The target is an acetyltransferase from Bacteroidota, possibly a single domain of it.

Target sequence: MWSHIGRTQISAGPRALIDIGDNTFINTGAVISSRKCIRIGSNCHIANDVVIMDDDFHDVASHTTNSGAQTIFIGNNVWLATRCIVLKGVSIGDGAVVAAGAVVTKDVPPYTLVGGVPAKPIRNIKPVEQTF

Starting nanobody (VHH), numbered sequentially along the chain rather than by an antibody scheme: EVQLVESGGGLVQPGGSLRLSCAASGFSISGYVMAWFRQAPGKEREFVAESFSGTLAAYGASVVGRFTMSRDDSKNTVYLQMNSLRAEDTAVYYCAAILRELVGLGYSYWGQGTLVTVSS

This is the structural model for those sequences.
């Protein structure tokens, strides 16, 4: 793959904030676009073509909708798999995993795997102690 | 060529323990979500355990507290420690893998399975 299919785009409006913690990886084609506030913690993995938008960014099909921007919070050690979408106002807890192609419309608890359209909990994740 | 080869199955008495291994070749498991599934005769395939990384795992309700999944990325192998075995644990156990960035889309690679029989 020639990787030119999607440069990562990080754009903030005039009064918006995008804050991304240390050691967070953002793959090609990801879009992080804010009109208010998007905060992403440390040690996250944002896979290719993930979309994180804190506004529904009025389009021609639904220009009568004016719900305004709502802050997105993404915790630490979060994995956002390929082509998932995080919608405005969502909080994603530490250690959560968002399955590929999921559309996250509601908060995700910590250490939870969610998936689907709209995303629903699939199972709980547990930290594993290293015993070597 | 991608292969997953399970081993360690066998006959064990109720209350006993068994350790399964799955050796991977053709790819490095470090970038993959690895899992165990099982299928008893006449039943649907059942999720058993899933390892996101050396630090994160999930378990099926029927095995939580009794089974422990681990992975050794340096040996390209995953393990399933099965304790307090019961007759209902009798099944063919399958190892499965999916690229971590594609988690949720159904597992891409499957082993041939190893039979575990729990009977007195």
């Amino acid at each position: 793959m020639w990787s030119h299919i999607g440069r990562t785009q990080i754009s903030a409006g005039p009064r918006a904030l995008i804050d991304i913690g240390d050691n967070t990886f953002i793959n090609t084609g990801a879009v992080i676009s804010s009109r208010k506030c998007i905060r992403i913690g440390s040690n996250c993995h944002i896979a290719n073509d993930v979309v994180i938008m804190d506004d529904d960014f009025h389009d021609v099909a639904s220009h009568t909708t004016n719900s305004g921007a709502q802050t997105i919070f993404i915790g630490n050690n979060v994995w956002l798999a390929t082509r998932c979408i995080v919608l405005k106002g969502v909080s994603i807890g530490d250690g959560a995993v968002v399955a590929a192609g999921a559309v996250v419309t509601k908060d995700v608890p910590p250490y939870t795997l969610v998936g689907g359209v709209p995303a629903k909990p699939i199972r709980n994740i547990k930290p594993v102690e290293q015993t070597f | 060529e991608v292969q997953l080869v399970e081993s360690g199955g066998g006959l064990v008495q109720p209350g006993g323990s068994l350790r399964l291994s799955c050796a991977a070749s053709g790819f490095s498991i470090s970038g993959y979500v690895m899992a165990w599934f099982r299928q008893a005769p006449g039943k649907e395939r059942e999720f058993v355990a899933e390892s996101f990384s050396g630090t994160l795992a999930a378990y099926g309700a029927s095995v939580v507290g009794r089974f422990t999944m681990s992975r050794d990325d340096s040996k390209n192998t995953v393990y399933l420690q099965m304790n307090s075995l019961r007759a209902e644990d009798t099944a063919v156990y399958y190892c499965a893998a999916i690229l971590r960035e594609l988690v949720g889309l159904g597992y891409s690679y499957w082993g041939q399975g190893t039979l575990v029989t729990v009977s007195s």

All structures here are computed, and every statement about binding comes from a prediction of the interface rather than a measurement.

The first candidate has arginine in place of Gly54, a CDR2 residue that only grazes the target's Val128 and Gln130. It is expected to enhance affinity and becomes the template, the design on which further mutations are made. The arginine merely brushes Val128, so contacts do not explain the gain. Replacing a flexible glycine may help to steady the loop.

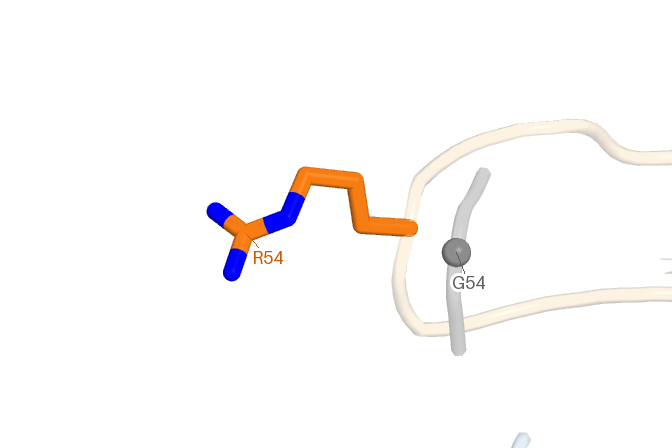
Arginine in place of Gly54, with no target residue near enough to draw; close-ups show the old side chain in gray, the new one in orange and target residues in blue. Dashes in these pictures mark polar contacts in a single prediction; some don't hold up in repeat predictions, and the text doesn't count them.

Next comes proline in place of Ala57, whose backbone in CDR2 is hydrogen-bonded to the backbone of the target's Lys126. The change is predicted to be severely damaging, and the nanobody can no longer be placed reliably on the target. Proline lacks an amide hydrogen and restricts the chain's shape, either of which could break this pairing.

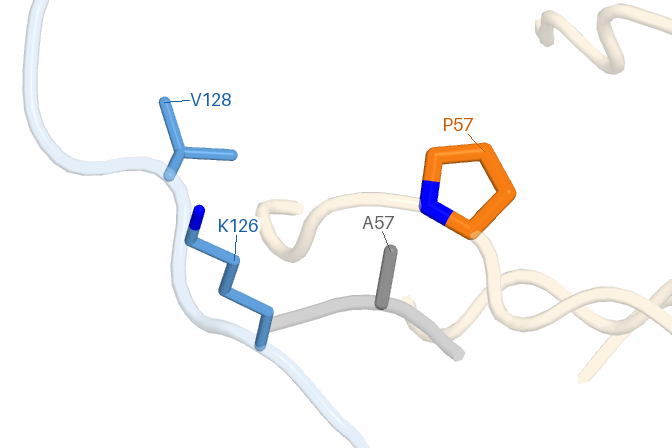
Proline in place of Ala57, with target residues Lys126 and Val128.

One candidate combines arginine in place of Thr55 with tyrosine in place of Leu102. Thr55, in CDR2, shares a backbone hydrogen bond with the target's Val128, and Leu102, in CDR3, rests against the target's Thr82. The pair is predicted to be tolerated, with no clear gain, and the template stays. Both contacts survive, probably because a main-chain bond asks little of the side chain and a ring can lie against Thr82 much as leucine does.

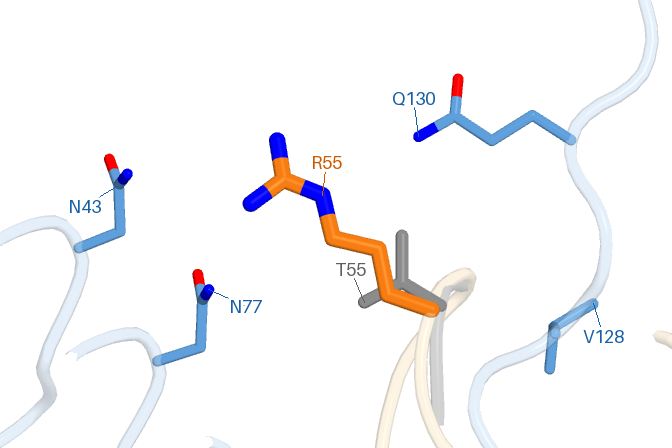
Arginine in place of Thr55, with target residues Asn43, Asn77, Val128 and Gln130.

In CDR3, lysine is tried in place of Arg100, which lies against the target's Trp79 and makes a backbone hydrogen bond to it. This candidate ranks worse. Lysine keeps both interactions and the positive charge, so the contacts give no explanation. Arginine's flat guanidinium group may simply suit an indole ring better than lysine's compact amino group.

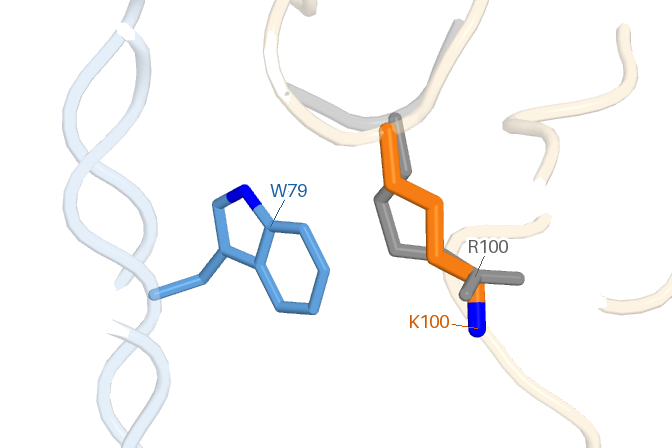
Lysine in place of Arg100, with the target's Trp79.

Serine in place of Arg54 is paired with phenylalanine in place of Leu102. The arginine has only glancing contact with the target's Val128, while the leucine leans on the target's Thr82. The candidate ranks level with the template and is not kept. Serine also skims Val128 and phenylalanine still meets Thr82, which suggests that the earlier gain at position 54 does not depend on arginine's charge or length.

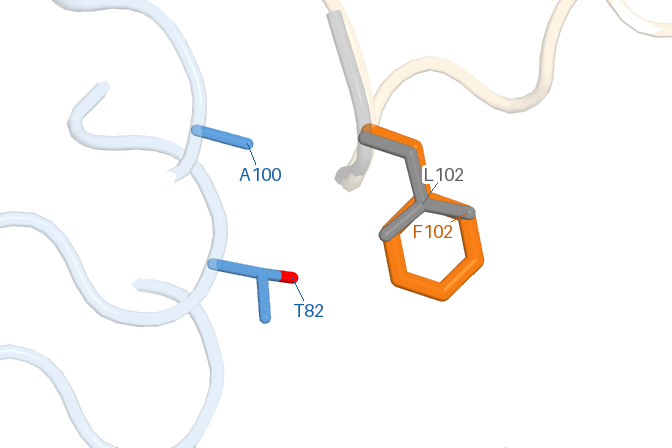
Phenylalanine in place of Leu102, with target residues Thr82 and Ala100.

Another candidate carries methionine in place of Leu56 and aspartate in place of Glu101. Leu56, in CDR2, sits against the target's Tyr111 and Ile125. Glu101, in CDR3, hydrogen-bonds to the target's Asn27 and His45, lies against His45 and Ala47, and is tied to Thr82 through backbone hydrogen bonds. The result is expected to be a stronger binder, and both mutations enter the template.

Methionine keeps Ile125 but not Tyr111, and aspartate retains the hydrogen bonds and the Ala47 contact while no longer pressing against His45. Elsewhere, the binder's Phe52 reaches the target's Trp79, and its Arg100 loses the backbone bond to that residue. A shorter acid may hold the same polar partners with less freedom to move, but the credit cannot be divided between the two mutations.

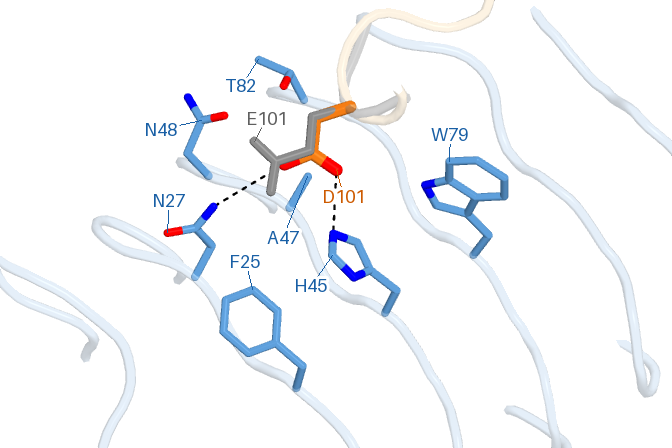
Aspartate in place of Glu101, with target residues Phe25, Asn27, His45, Ala47, Asn48, Trp79 and Thr82.

Proline in place of Phe52 is then combined with glutamate in place of Asp101. The CDR2 phenylalanine covers a hydrophobic patch formed by the target's Trp79, Val97 and Ile125, and the aspartate bonds to the target's Asn27, His45 and Thr82. By the model, this design is far less likely to bind, and it is dropped.

Proline makes no lasting contact, and glutamate keeps His45, Ala47 and Thr82 but misses Asn27. The binder's Met56 gains the target's Tyr111, Lys126 and Pro127, while its Tyr59 loses Lys126. Since earlier templates carry glutamate at 101, removal of the aromatic ring is the likelier main cause.

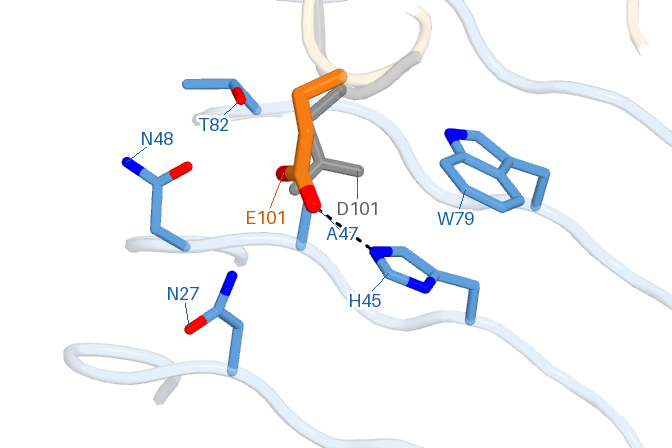
Glutamate in place of Asp101, with target residues Asn27, His45, Ala47, Asn48, Trp79 and Thr82.

Glutamine is tried in place of Arg54, which in the current template touches the target's Gln130 and makes a backbone hydrogen bond to it. Affinity is expected to stay about the same, so arginine remains. Glutamine gives up Gln130 and only skirts Val128, implying that the Gln130 contact contributes little.

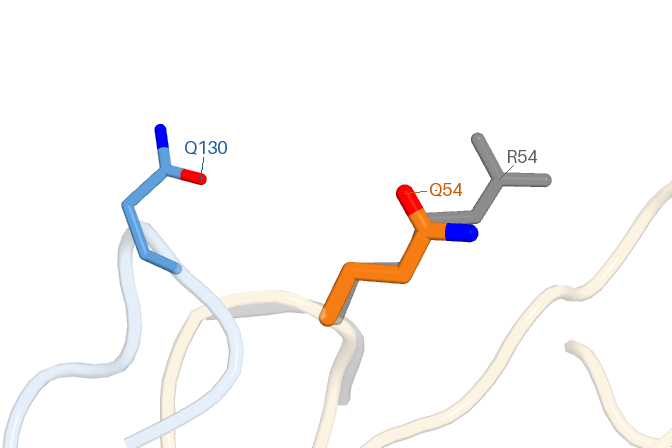
Glutamine in place of Arg54, with the target's Gln130.

The next pair is aspartate in place of Ala58 and asparagine in place of Leu102. Ala58, in CDR2, nestles against the target's Arg123 and Ile125, and Leu102 against its Thr82. The candidate ranks far worse, and the model finds no dependable binding arrangement. A carboxylate might seem a good partner for Arg123, but it may be too large and too polar for the space beside Ile125. The asparagine could also contribute.

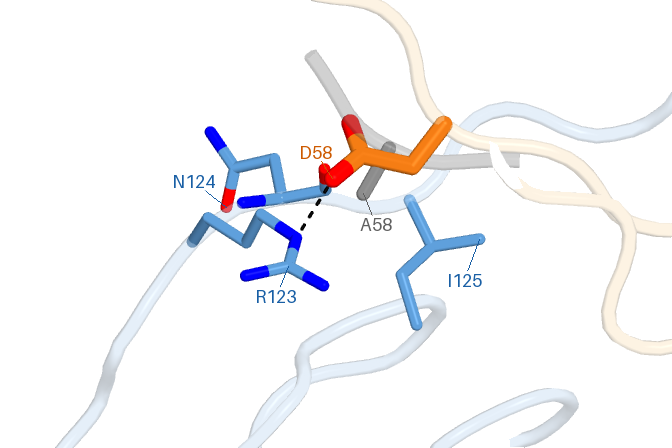
Aspartate in place of Ala58, with target residues Arg123, Asn124 and Ile125.

Glutamate in place of Phe52 comes together with tryptophan in place of Val103. Phe52 contacts the target's Trp79, Val97 and Ile125, and Val103, in CDR3, pairs its backbone with that of the target's Ala100. These mutations are expected to reduce affinity sharply, and the position of the nanobody becomes uncertain. A charge on the hydrophobic patch or a bulky ring beside the backbone pairing could each be responsible.

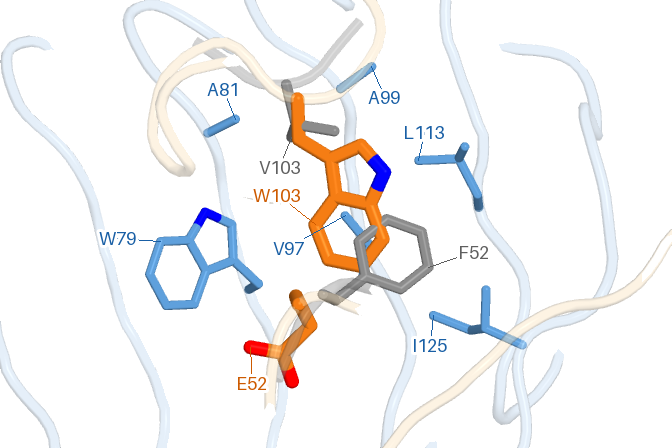
Tryptophan in place of Val103 and glutamate in place of Phe52, with target residues Trp79, Ala81, Val97, Ala99, Leu113 and Ile125.

A further candidate has proline in place of Phe52 and glutamate in place of Arg100. Both original side chains touch the target's Trp79, with Phe52 extending to Val97 and Ile125. It is expected to be a much weaker binder. Proline again holds no stable contact, although glutamate lies against Trp79 with a backbone hydrogen bond and the binder's Met56 picks up the target's Tyr111. The uncovered patch is a plausible cause, and the cost of the charge reversal cannot be separated from it.

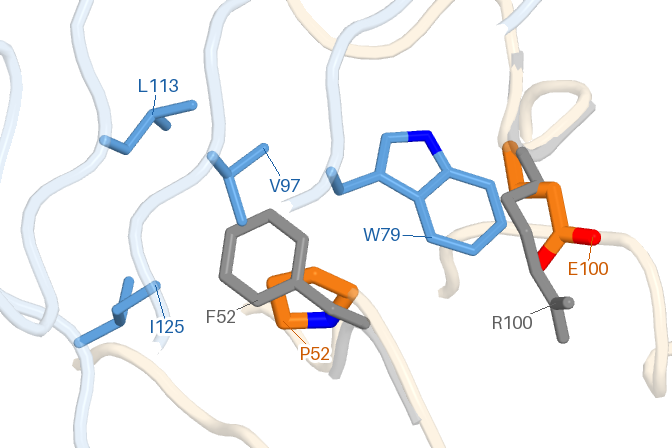
Proline in place of Phe52 and glutamate in place of Arg100, with target residues Trp79, Val97, Leu113 and Ile125.

Methionine in place of Ala57 is tested with serine in place of Leu102, altering the backbone partner of the target's Lys126 and the side chain that meets its Thr82. The combination is predicted to be neutral and is not adopted. Methionine preserves the backbone bond, while serine leaves Thr82 and just brushes the target's Ala100. Position 57 apparently has room for a flexible side chain, and leucine's contact at 102 seems dispensable.

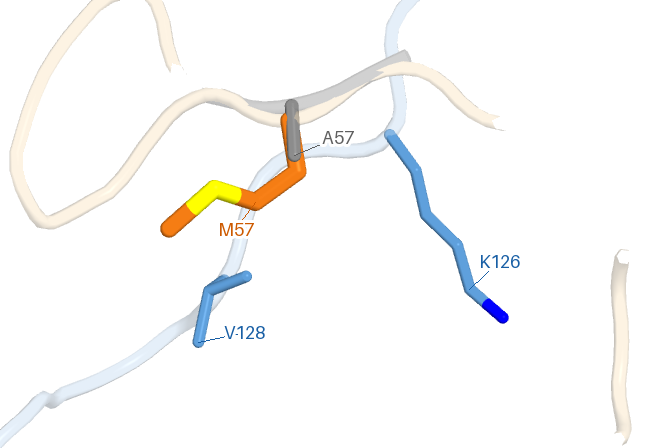
Methionine in place of Ala57, with target residues Lys126 and Val128.

Within CDR2, tyrosine in place of Phe52 is joined by lysine in place of Ala58. Phe52 lies over the target's Trp79, Val97 and Ile125, and Ala58 beside its Arg123 and Ile125. The pair is predicted to be highly damaging, leaving no trustworthy model of the complex. Lysine would bring bulk and a like charge next to Arg123, and tyrosine would add a hydroxyl to a nonpolar contact. As with aspartate, a lack of room at 58 is a possible explanation.

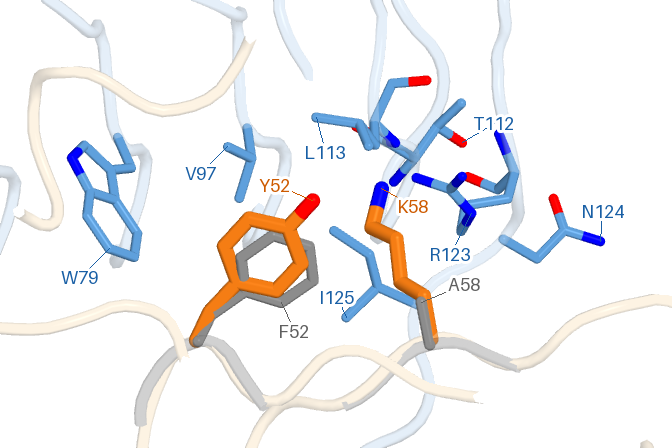
Lysine in place of Ala58 and tyrosine in place of Phe52, laid onto the template's pose, with target residues Trp79, Val97, Thr112, Leu113, Arg123, Asn124 and Ile125.

Tryptophan in place of Ala57 is combined with methionine in place of Gly104. Ala57 pairs through its backbone with the target's Lys126, and Gly104, in CDR3, lightly touches the target's Ala99. The candidate is much less likely to bind, by the model, which cannot settle on a docked position. The rigid indole may not fit where methionine does, or CDR3 may need glycine's small size and flexibility at 104.

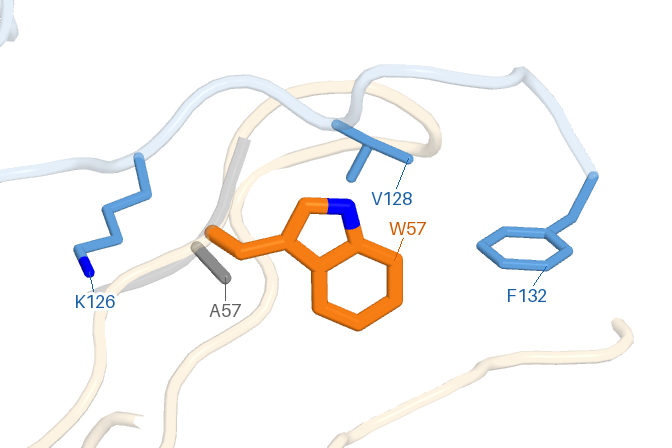
Tryptophan in place of Ala57, with target residues Lys126, Val128 and Phe132.

Two acids are introduced together, aspartate in place of Val33 and glutamate in place of Gly106. Val33, in CDR1, touches the target's Trp79, while Gly106, in CDR3, has no persistent contact. The mutations are expected to enhance affinity greatly, and both are carried into the template. Neither acid engages the target steadily, but the binder's Asp101 gains a hydrogen bond to Trp79. The benefit may be indirect, through the shape of the loops or overall charge, and neither mutation is tested alone.

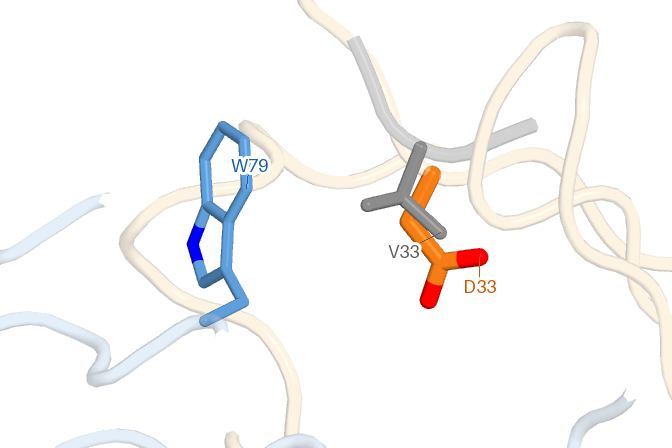
Aspartate in place of Val33, with the target's Trp79.

In CDR3, tyrosine in place of Leu102 now accompanies phenylalanine in place of Tyr107. Leu102 abuts the target's Thr82, and Tyr107 has only marginal contact with the target's Arg123. This design ranks far worse than the new template.

Tyrosine still meets Thr82, but the phenylalanine has no regular partner. The binder's Phe52 trades the target's Trp79 for Leu113, and its Asp101 loses the bond to Trp79. Tyrosine at 102 is tolerated in an earlier pair, so suspicion falls on the missing hydroxyl at 107, which may support the loop, though the template has also changed since then.

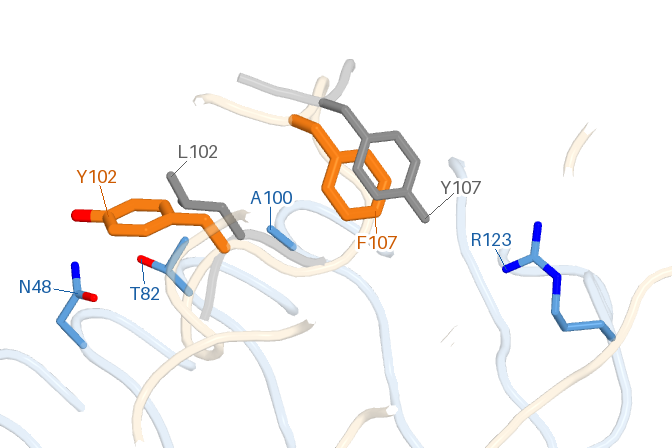
Tyrosine in place of Leu102 and phenylalanine in place of Tyr107, with target residues Asn48, Thr82, Ala100 and Arg123.

Leucine in place of Phe52 is paired with tyrosine in place of Thr55. The phenylalanine spans the target's Trp79, Val97 and Ile125, and the threonine's backbone bonds to the target's Val128. The candidate is expected to be a weaker binder and is set aside. Tyrosine keeps the backbone bond and adds contact with Gln130, whereas leucine reaches only Ile125. Poorer coverage of the hydrophobic patch is the likely cost.

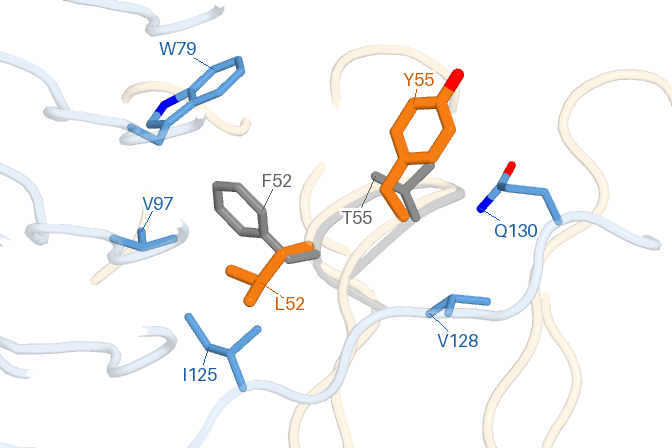
Tyrosine in place of Thr55 and leucine in place of Phe52, with target residues Trp79, Val97, Ile125, Val128 and Gln130.

Serine in place of Ala57 and glutamate in place of Val103 change residues whose backbones pair with the target's Lys126 and Ala100, respectively. Together they are predicted to be very damaging, and no reliable bound arrangement emerges. Serine is a modest change at a site that accepts methionine, so the glutamate is the stronger suspect. Position 103 may need a compact nonpolar residue, although it is never varied alone.

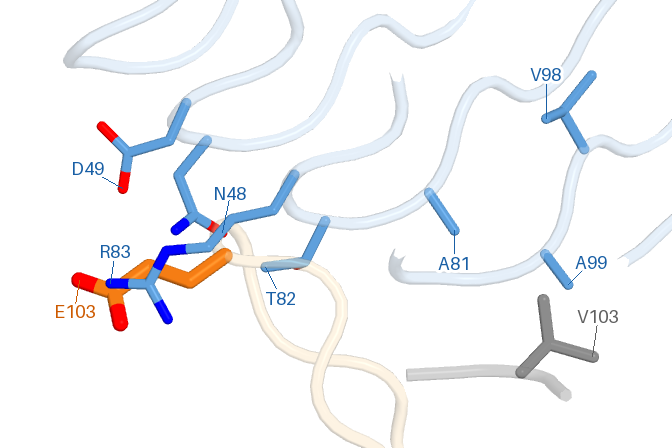
Glutamate in place of Val103, laid onto the template's pose, with target residues Asn48, Asp49, Ala81, Thr82, Arg83, Val98 and Ala99.

The best design overall has aspartate in place of Val33, arginine in place of Gly54, methionine in place of Leu56, aspartate in place of Glu101 and glutamate in place of Gly106. It ranks far better than the starting nanobody, and its interface is predicted with confidence.

Final sequence: EVQLVESGGGLVQPGGSLRLSCAASGFSISGYDMAWFRQAPGKEREFVAESFSRTMAAYGASVVGRFTMSRDDSKNTVYLQMNSLRAEDTAVYYCAAILRDLVGLEYSYWGQGTLVTVSS

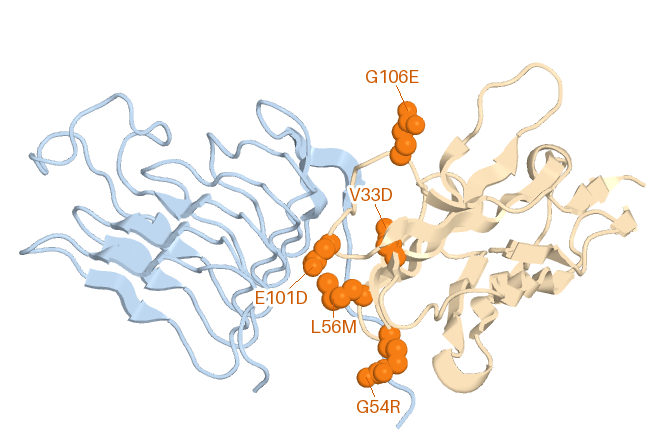
The whole final complex, with the target in pale blue, the binder in pale orange and the side chains that differ from the start as orange spheres.

Against this target, the predictions favor a binder that pairs backbone with backbone in both CDR2 and CDR3. Its Thr55 and Ala57 meet the target's Val128 and Lys126, and its Asp101 and Val103 meet the target's Thr82 and Ala100. Around these bonds, the preferred design has phenylalanine at 52 over the target's Trp79, Val97 and Ile125, a flexible hydrophobic residue at 56 along Tyr111 and Ile125 to Pro127, and a small alanine at 58 beside Arg123. The framework's Phe47 and a salt bridge from the binder's Glu50 also hold Arg123, while its Leu105 covers Ala100, though none of these three binder residues is varied.

The model also favors arginine over lysine at 100 against the target's Trp79, an acid at 101 bonding to His45 and Trp79, and the acids at 33 and 106 as a pair. Positions 55 and 102 appear permissive, as does 54 once glycine is replaced. Proline at 57 is the clearest thing to avoid. On the evidence of paired mutations, the predictions also argue against replacing Phe52, putting charged residues at 58, adding bulk or charge at 103, and giving up Gly104 or the hydroxyl of Tyr107.